Researcher: A binder at this site has to cover exposed aromatic and aliphatic side chains, accommodate the acidic ones beside them, and satisfy the backbone hydrogen bonds of a strand edge. The target is a sortilin N-terminal domain-containing protein from Bacillaceae.

Its sequence is: MLSNGKVYYTTNQGESWEQAIVPKPFYVVQISDDGDLIGLTEEKKILQKTNDEWNEITMPKRNDEPLDIKVINNRLFITTQSGIWVRDLQEGNWRKINVDEEVVKFVKKGEKLFGTTHRGEAIYSINTKDERKSEKVFDARDFIVWDVDIMGDTLWIATIPDYSWEEMPIPQRR

The starting minibinder is: MRERFEELARRFAERVEEALRDVPDGGELDVKIYALLLDEDGNPHVIYPFEFRIRADRRRRRR

Predicted complex (target, then binder):
């Protein structure tokens, strides 16, 4: 649920907070190092506020939809149906990060970026300093990655079995 | 820091509860939670698995 289209942000480490009126409901909001707001809308558009004006960021491929976004060191990382892409916020050239599986969600802590795959098969580490590198760091095998979070220097991974519900045992007598 | 850990545990518990709704009454759900420790460079170093087996029990008095 998105309420009244207001977002509070700071550009001075919490000394003061400013209010921004967003043009559309966002379900992901990021703030760049320069204080620009970047939002992923429910219509699967990416908008950036620069100089009190909201502008749409053009997708790297036509008909791709952004599934998740993160901003790290003034670079925008997005994951789409066609792959993971990165661009500088100020210069619009997209560069593709090679990942063999579709990533649908990012988890970020500082400069550390991880992506979970569409069916929960794996977790990839994305090198935010060498954008051509990614590495599978967890393979769920017969399980599905269901949730991931970073706390301190620990990546917490919750998994459940990869069952078809039609294959689940039916209670008979216990 | 402890508040963050408690929030993570609560969120994971909610996810398990969602999965249990699809498990037939009397069935079991195997849950594995992993702590993947990262080194100073952010690379995986050590992994600790925790396994839980949870039975779905939807008798009236327990709703």
């Amino acid at each position: 649920m998105l309420s009244n289209g207001k977002v509070y942000y700071t550009t001075n480490q919490g000394e003061s907070w400013e209010q921004a009126i967003v043009p559309k409901p966002f379900y992901v909001v990021q703030i760049s190092d320069d204080g620009d707001l970047i939002g992923l809308t429910e219509e699967k558009k990416i908008l950036q506020k620069t100089n009190d004006e909201w502008n749409e960021i053009t997708m790297p491929k036509r008909n791709d939809e952004p599934l998740d976004i993160k901003v790290i060191n003034n670079r925008l990382f997005i994951t789409t149906q066609s792959g993971i892409w990165v661009r500088d916020l100020q210069e619009g050239n997209w560069r593709k990060i090679n990942v063999d599986e579709e990533v649908v969600k990012f988890v970020k802590k500082g400069e550390k970026l991880f992506g979970t795959t569409h069916r929960g098969e794996a977790i990839y580490s994305i090198n935010t300093k060498d954008e051509r590198k990614s590495e599978k760091v967890f393979d769920a095998r017969d399980f599905i990655v269901w949730d991931v979070d970073i706390m301190g220097d620990t990546l917490w991974i919750a998994t459940i079995p990869d069952y078809s519900w039609e294959e689940m045992p039916i209670p008979q007598r216990r | 820091m402890r508040e963050r850990f408690e929030e993570l545990a609560r969120r994971f518990a909610e996810r398990v509860e969602e999965a249990l709704r699809d498990v037939p009454d009397g069935g079991e759900l195997d849950v594995k939670i992993y702590a993947l420790l990262l080194d100073e460079d952010g690379n995986p170093h050590v992994i600790y698995p925790f396994e839980f087996r949870i039975r779905a029990d939807r008798r009236r008095r327990r709703r």

How do they meet?

Modeller: All structures and effects on binding here are computed by a model, not measured. The binder's first strand pairs with the target strand around L155 to T159, while its helix lies across target W146, D147, D149, M151 and W156. Residues numbered above 100 are the target's, and the rest are the binder's. Each mutant is compared with the template, the best design so far.

Researcher: What does R11K/R15N/V16I do in the helix? R11 forms salt bridges with D147 and D149, R15 forms one with D147, and V16 has no stable partner.

Modeller: It scores about level with the template, which stays. K11 and N15 make no lasting contact, while I16 reaches W146. Either these salt bridges contribute little, or the new packing offsets their loss.

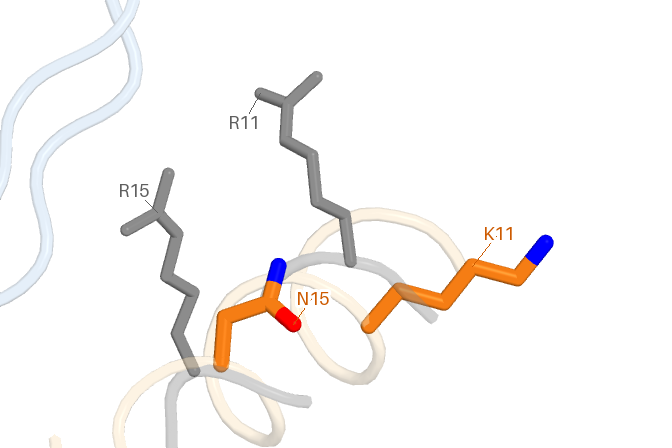
R11K/R15N with the old binder laid onto the new pose, old side chains gray and new ones orange; target residues, blue in close-ups, are too distant to draw here. The close-ups each come from a single predicted structure, whose polar contacts are dashed; a bond that most other predictions lack is treated as absent in the text.

Researcher: And V16Q/L36I? V16 is free of the target, while L36, in the first strand, touches L155 and I157 and bonds to the L155 backbone.

Modeller: The pair is computed to be unfavorable. Q16 finds no partner, and I36 keeps the backbone bond but shifts its packing from L155 to F138. An unsatisfied glutamine amide could be the cost, though the swaps are not separated.

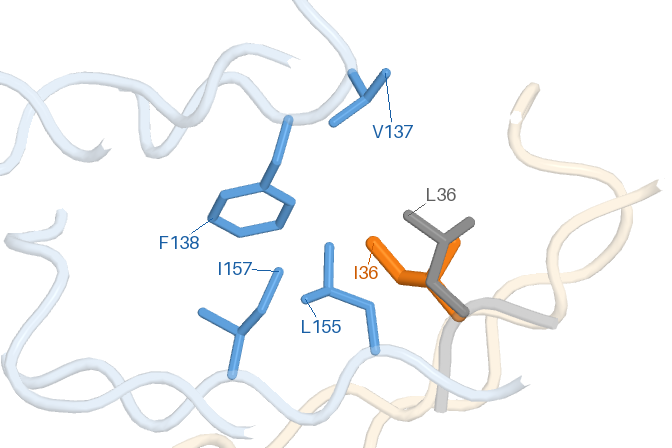
L36I with target V137, F138, L155 and I157.

Researcher: R11W/F12Y/R55K replaces the arginine bridging D147 and D149, the helix phenylalanine against D147, W156 and A158, and a second-strand residue without a target partner. How does it fare?

Modeller: It scores below the template. W11 hydrogen-bonds to D147 and spreads over W156 and A158, while Y12 loses steady contact. The tryptophan seems to take over the phenylalanine's patch, perhaps fitting it less well.

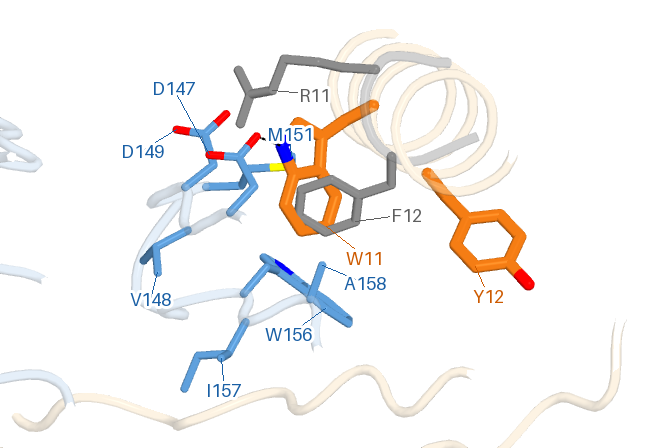
R11W/F12Y with target D147, D149, M151, W156 and A158.

Researcher: What about R11V/K32I? R11 has its two salt bridges, and K32, in the first strand, rests on F143 and pairs with T159 through the backbone.

Modeller: This mutant is predicted to weaken binding. V11 loses the target, while I32 keeps the lysine's contacts. R11's bridges also vanish in the mutant that scores level, so the contacts offer no clear explanation.

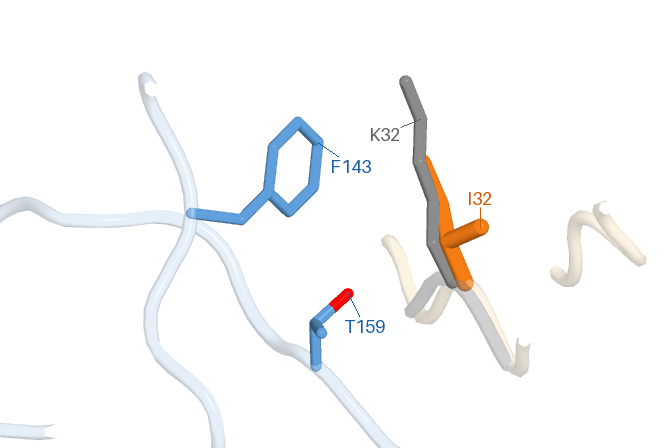
K32I with target F143 and T159.

Researcher: Take R15Q/D25K/K32F. R15 lies against W146 and bridges to D147, loop residue D25 grazes P171, and K32 sits on F143.

Modeller: It is far inferior by the score. The model cannot place the binder reliably, so there are no new contacts to interpret and no single swap to blame.

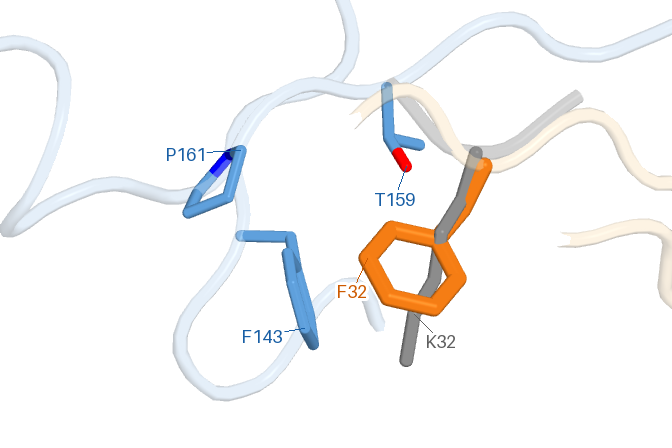
K32F with target F143, T159 and P161.

Researcher: E28S/I33V/L36I lies entirely in the first strand. E28 brushes M168, I33 touches W156, and L36 meets L155 and I157. What happens?

Modeller: It scores below the template. S28 hydrogen-bonds to the E167 backbone, V33 touches W156 and A158, and I36 keeps the leucine's partners. Elsewhere F12 loses W156 and D30 loses F143, which may outweigh the additions.

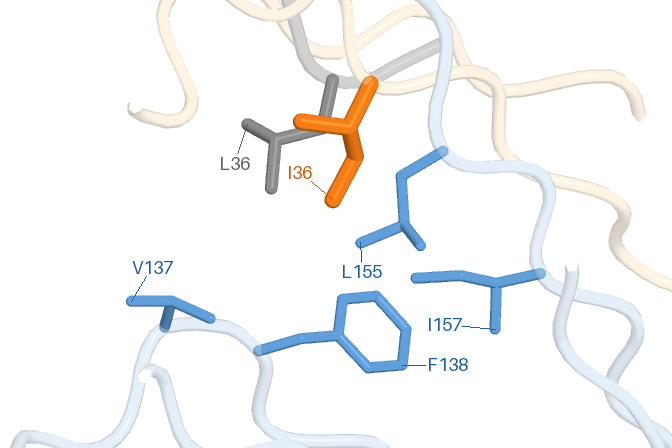
L36I beside target V137, F138, L155 and I157.

Researcher: And D30I/L37K/I47Y? In the first strand, D30 lies on F143 and L37 skims D153 and T154. In the second, I47 contacts F138.

Modeller: The combination is computed to be unfavorable. I30 stays on F143 and K37 gains a salt bridge with D153, but Y47 leaves F138 and R11 loses D149. A new surface charge pair may not repay those losses, since water competes for both charges.

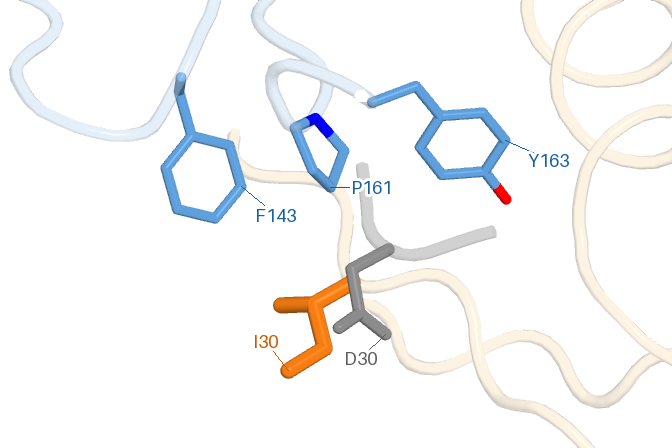
D30I with target F143, P161 and Y163.

Researcher: I33L/A35L changes two strand residues that both face W156. What is the prediction?

Modeller: It is predicted to weaken binding greatly. Both leucines still touch W156, with L33 adding A158 and L35 adding T154, but L29 loses P161 and I47 loses F138. Extra bulk around the tryptophan plausibly disturbs how the sheet sits. The starting design remains the template.

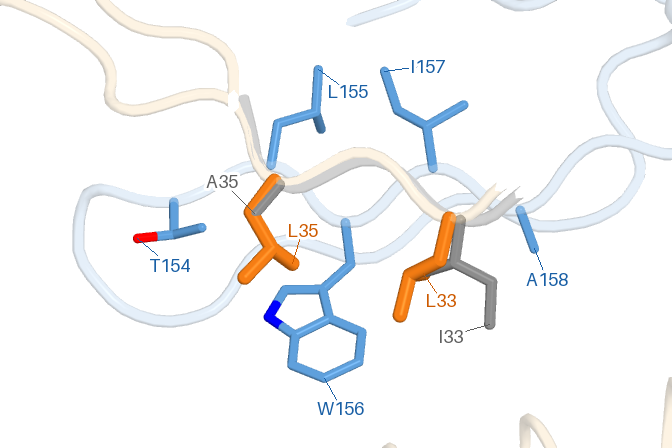
I33L/A35L with target T154, L155, W156, I157 and A158.

Researcher: What of V16Q/A19S/L36I? V16 has no partner, A19 in the helix touches W146 and I160, and L36 lies against L155 and I157.

Modeller: It scores above the template and replaces it. Q16 hydrogen-bonds to D147 and contacts A158, S19 hydrogen-bonds to W146, and I36 keeps the L155 backbone bond. Since V16Q/L36I alone is computed to be unfavorable, A19S makes the difference in this background. The serine may settle the helix where the glutamine can reach its partner.

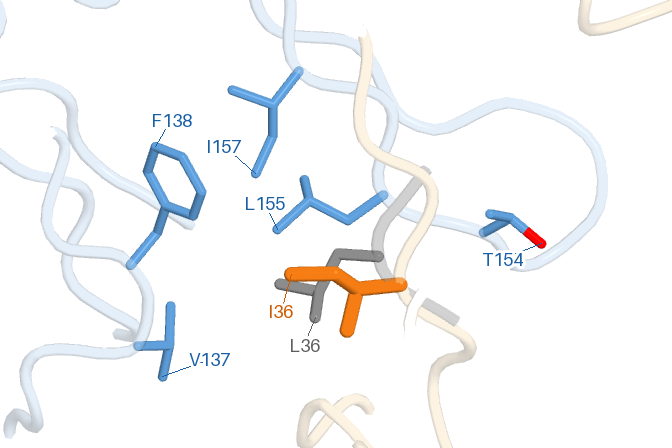
L36I with target V137, F138, T154, L155 and I157.

Researcher: On that template, F5Y/L8P alters the early part of the helix. F5 touches W156, and L8 touches M151 and W156. How does it compare?

Modeller: The pair is predicted to strengthen binding, and both swaps are carried forward. Y5 and P8 both lie on W156, while F12 gains D149 and I36 packs against L155. Proline usually disrupts a helix because it lacks a backbone NH, but here it may allow a useful local adjustment. Neither swap can be credited alone.

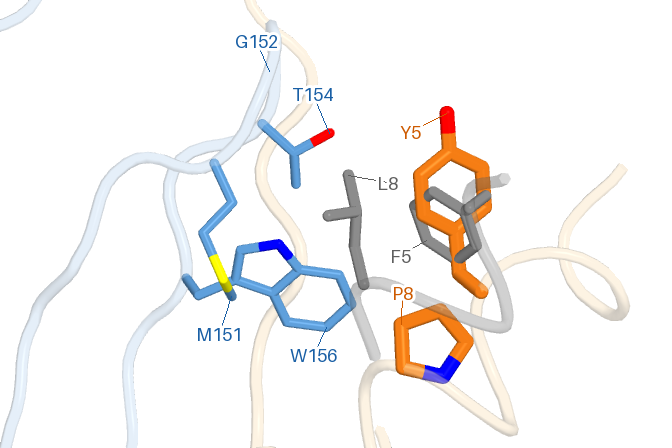
F5Y/L8P with target M151, G152, T154 and W156.

Researcher: Consider Y5P/L29F/V31E. Y5 rests on W156 and, in the first strand, L29 meets Y163 while V31 just reaches T159 and I160.

Modeller: It scores far below the template. P5 keeps W156 and F29 extends to W146 and I160, but S19 loses its bond to W146 and L20 loses I160. The new ring may intrude on the helix's contacts, and E31, hardly touching the target, may carry an uncompensated charge.

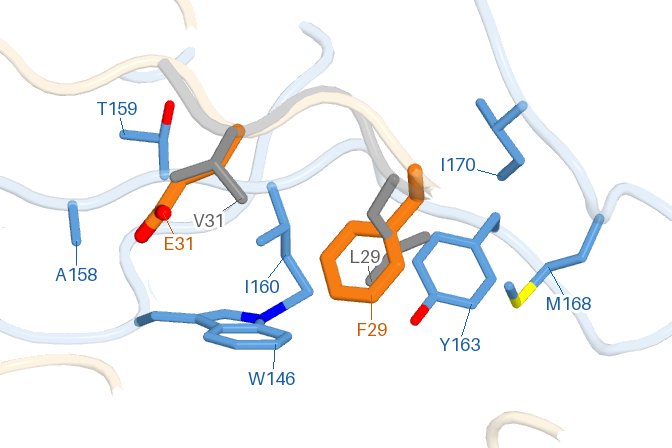
L29F/V31E with target W146, A158, T159, I160 and Y163.

Researcher: How about F12L/K32Y/L38I? F12 now spans D147, D149, M151 and W156 through A158, and K32 sits on F143. Strand residue L38 touches F114, D153 and L155.

Modeller: This is computed to be strongly unfavorable. L12 retains only W156 and A158, Y32 keeps the lysine's contacts, and I38 packs only against F114. The backbone bonds at 32 and 38 survive, so reduced side-chain coverage is a likely cause.

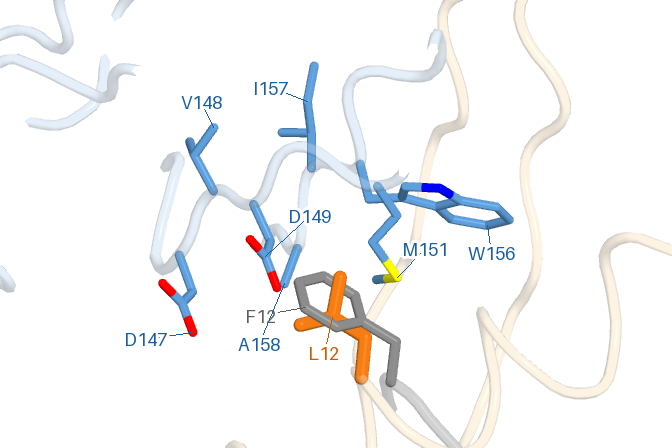
F12L with target D147, D149, M151, W156 and A158.

Researcher: And P8M/L37N? P8 touches W156, while L37 makes only glancing contact with D153 and T154.

Modeller: By the score it is far inferior. M8 reaches M151 and W156, N37 hydrogen-bonds to T154, and L38 loses its packing against D153. These contacts hardly explain so large a drop. Removing the proline might undo a helpful helix shape.

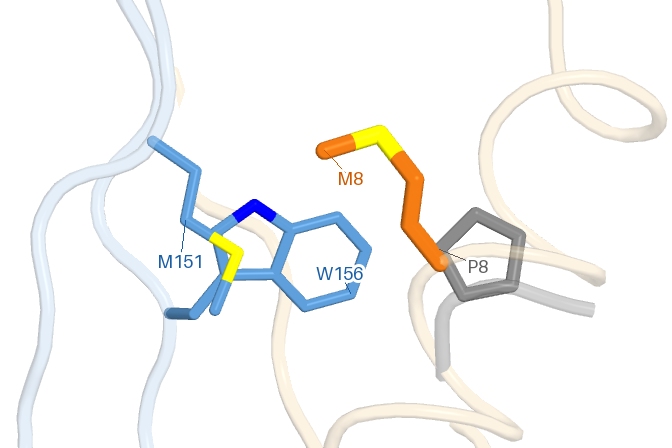
P8M with target M151 and W156.

Researcher: What does Y5V/L20M/Y34M do? In the helix, Y5 touches W156 and L20 touches W146 and I160. In the strand, Y34 covers F138, I157 and T159.

Modeller: It is predicted to weaken binding sharply. The binder shifts, V5 scarcely reaches W156, and M20 loses I160. M34 keeps its backbone bond to I157 but packs only against F138. Thinner packing at all three places probably adds up.

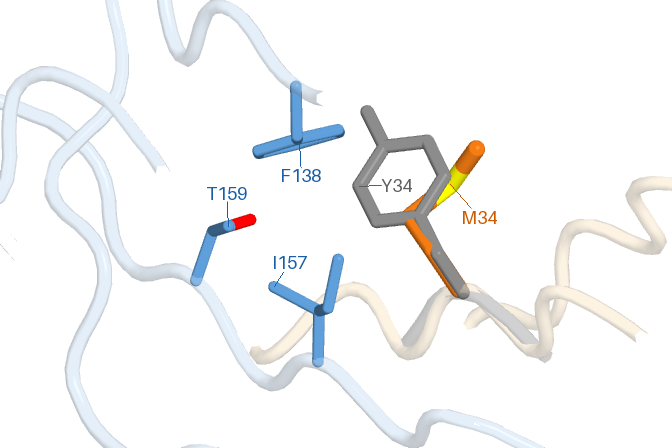
Y34M with target F138, I157 and T159.

Researcher: In G26P/K32V/H45E, neither loop residue G26 nor second-strand H45 has a stable target contact, and K32 has F143 and T159. What is the result?

Modeller: It is superior by the score and becomes the template. P26 and E45 remain off the target and V32 keeps the same partners. Nearby, V23 gains W146, D25 gains W165 and D30 gains P161. Proline may stiffen the loop, and valine suits a strand. However, the similarly branched I32 appears in an inferior mutant, so V32 cannot take the credit.

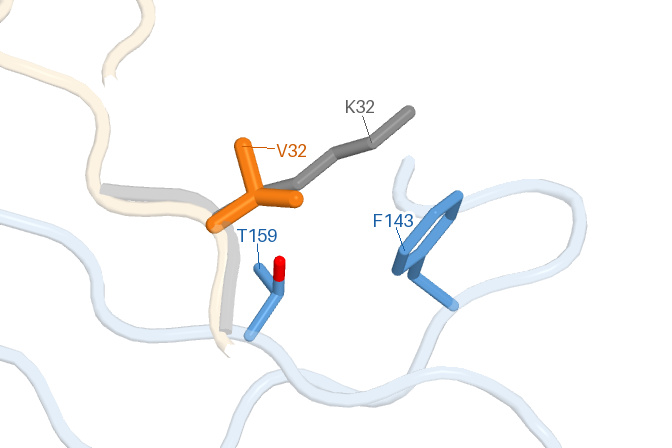
K32V with target F143 and T159.

Researcher: What about F12L/L38A? F12 covers D147 through D149 and W156 through A158. L38 touches F114 and L155 and bonds to the D153 backbone.

Modeller: It scores far below the template, and no dependable binding arrangement emerges. Shrinking both side chains probably removes too much packing. That agrees with F12L/K32Y/L38I, although neither mutant separates position 12 from 38.

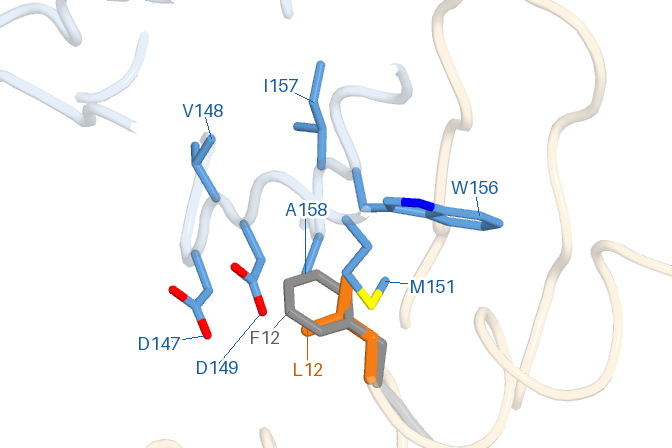
F12L among target D147, V148, D149, M151, W156, I157 and A158.

Researcher: Which design is best overall?

Modeller: The one carrying F5Y/L8P/V16Q/A19S/G26P/K32V/L36I/H45E. It scores far above the start, and its interface is predicted with confidence.

Its sequence is: MRERYEEPARRFAERQEESLRDVPDPGELDVVIYAILLDEDGNPEVIYPFEFRIRADRRRRRR

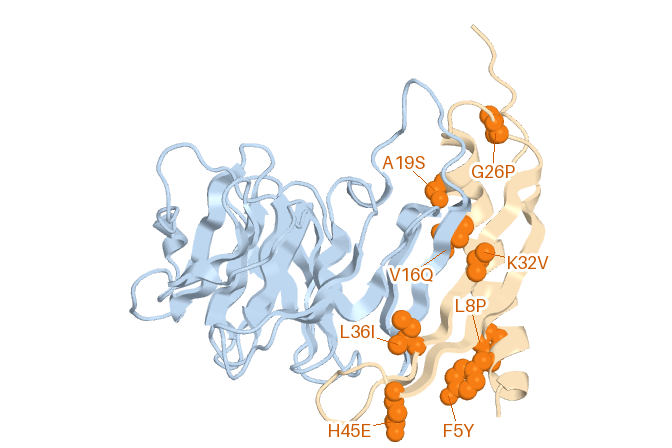
The whole final complex, target pale blue and binder pale orange, with side chains that differ from the start as orange spheres.

Researcher: So what does this target want from a binder?

Modeller: The predictions favor a strand whose backbone pairs through binder positions 32, 34, 36 and 38 with target T159, I157, L155 and D153. Pairing alone seems insufficient, since it persists in several inferior mutants. The best design adds valine at 32 against F143, tyrosine at 34 over F138 and I157, isoleucine at 36 on L155 and I157, and leucine at 38 against F114 and L155.

On the helix, they favor phenylalanine at 12 spanning two target strands, glutamine at 16 together with serine at 19 to hydrogen-bond with D147 and W146, and leucine at 20 on W146 and I160. Target W156 is surrounded by binder Y5, P8, A9, F12, I33 and A35, a mix of rings and compact side chains.

The predictions disfavor shrinking 12 and 38 together, or placing leucines at both 33 and 35. Aromatics at 32, and a ring at 29 combined with a charge at 31, occur only in far inferior mutants, though always alongside other swaps. A new salt bridge or hydrogen bond is not expected to be enough when it comes at the cost of packing on the target's aromatic residues.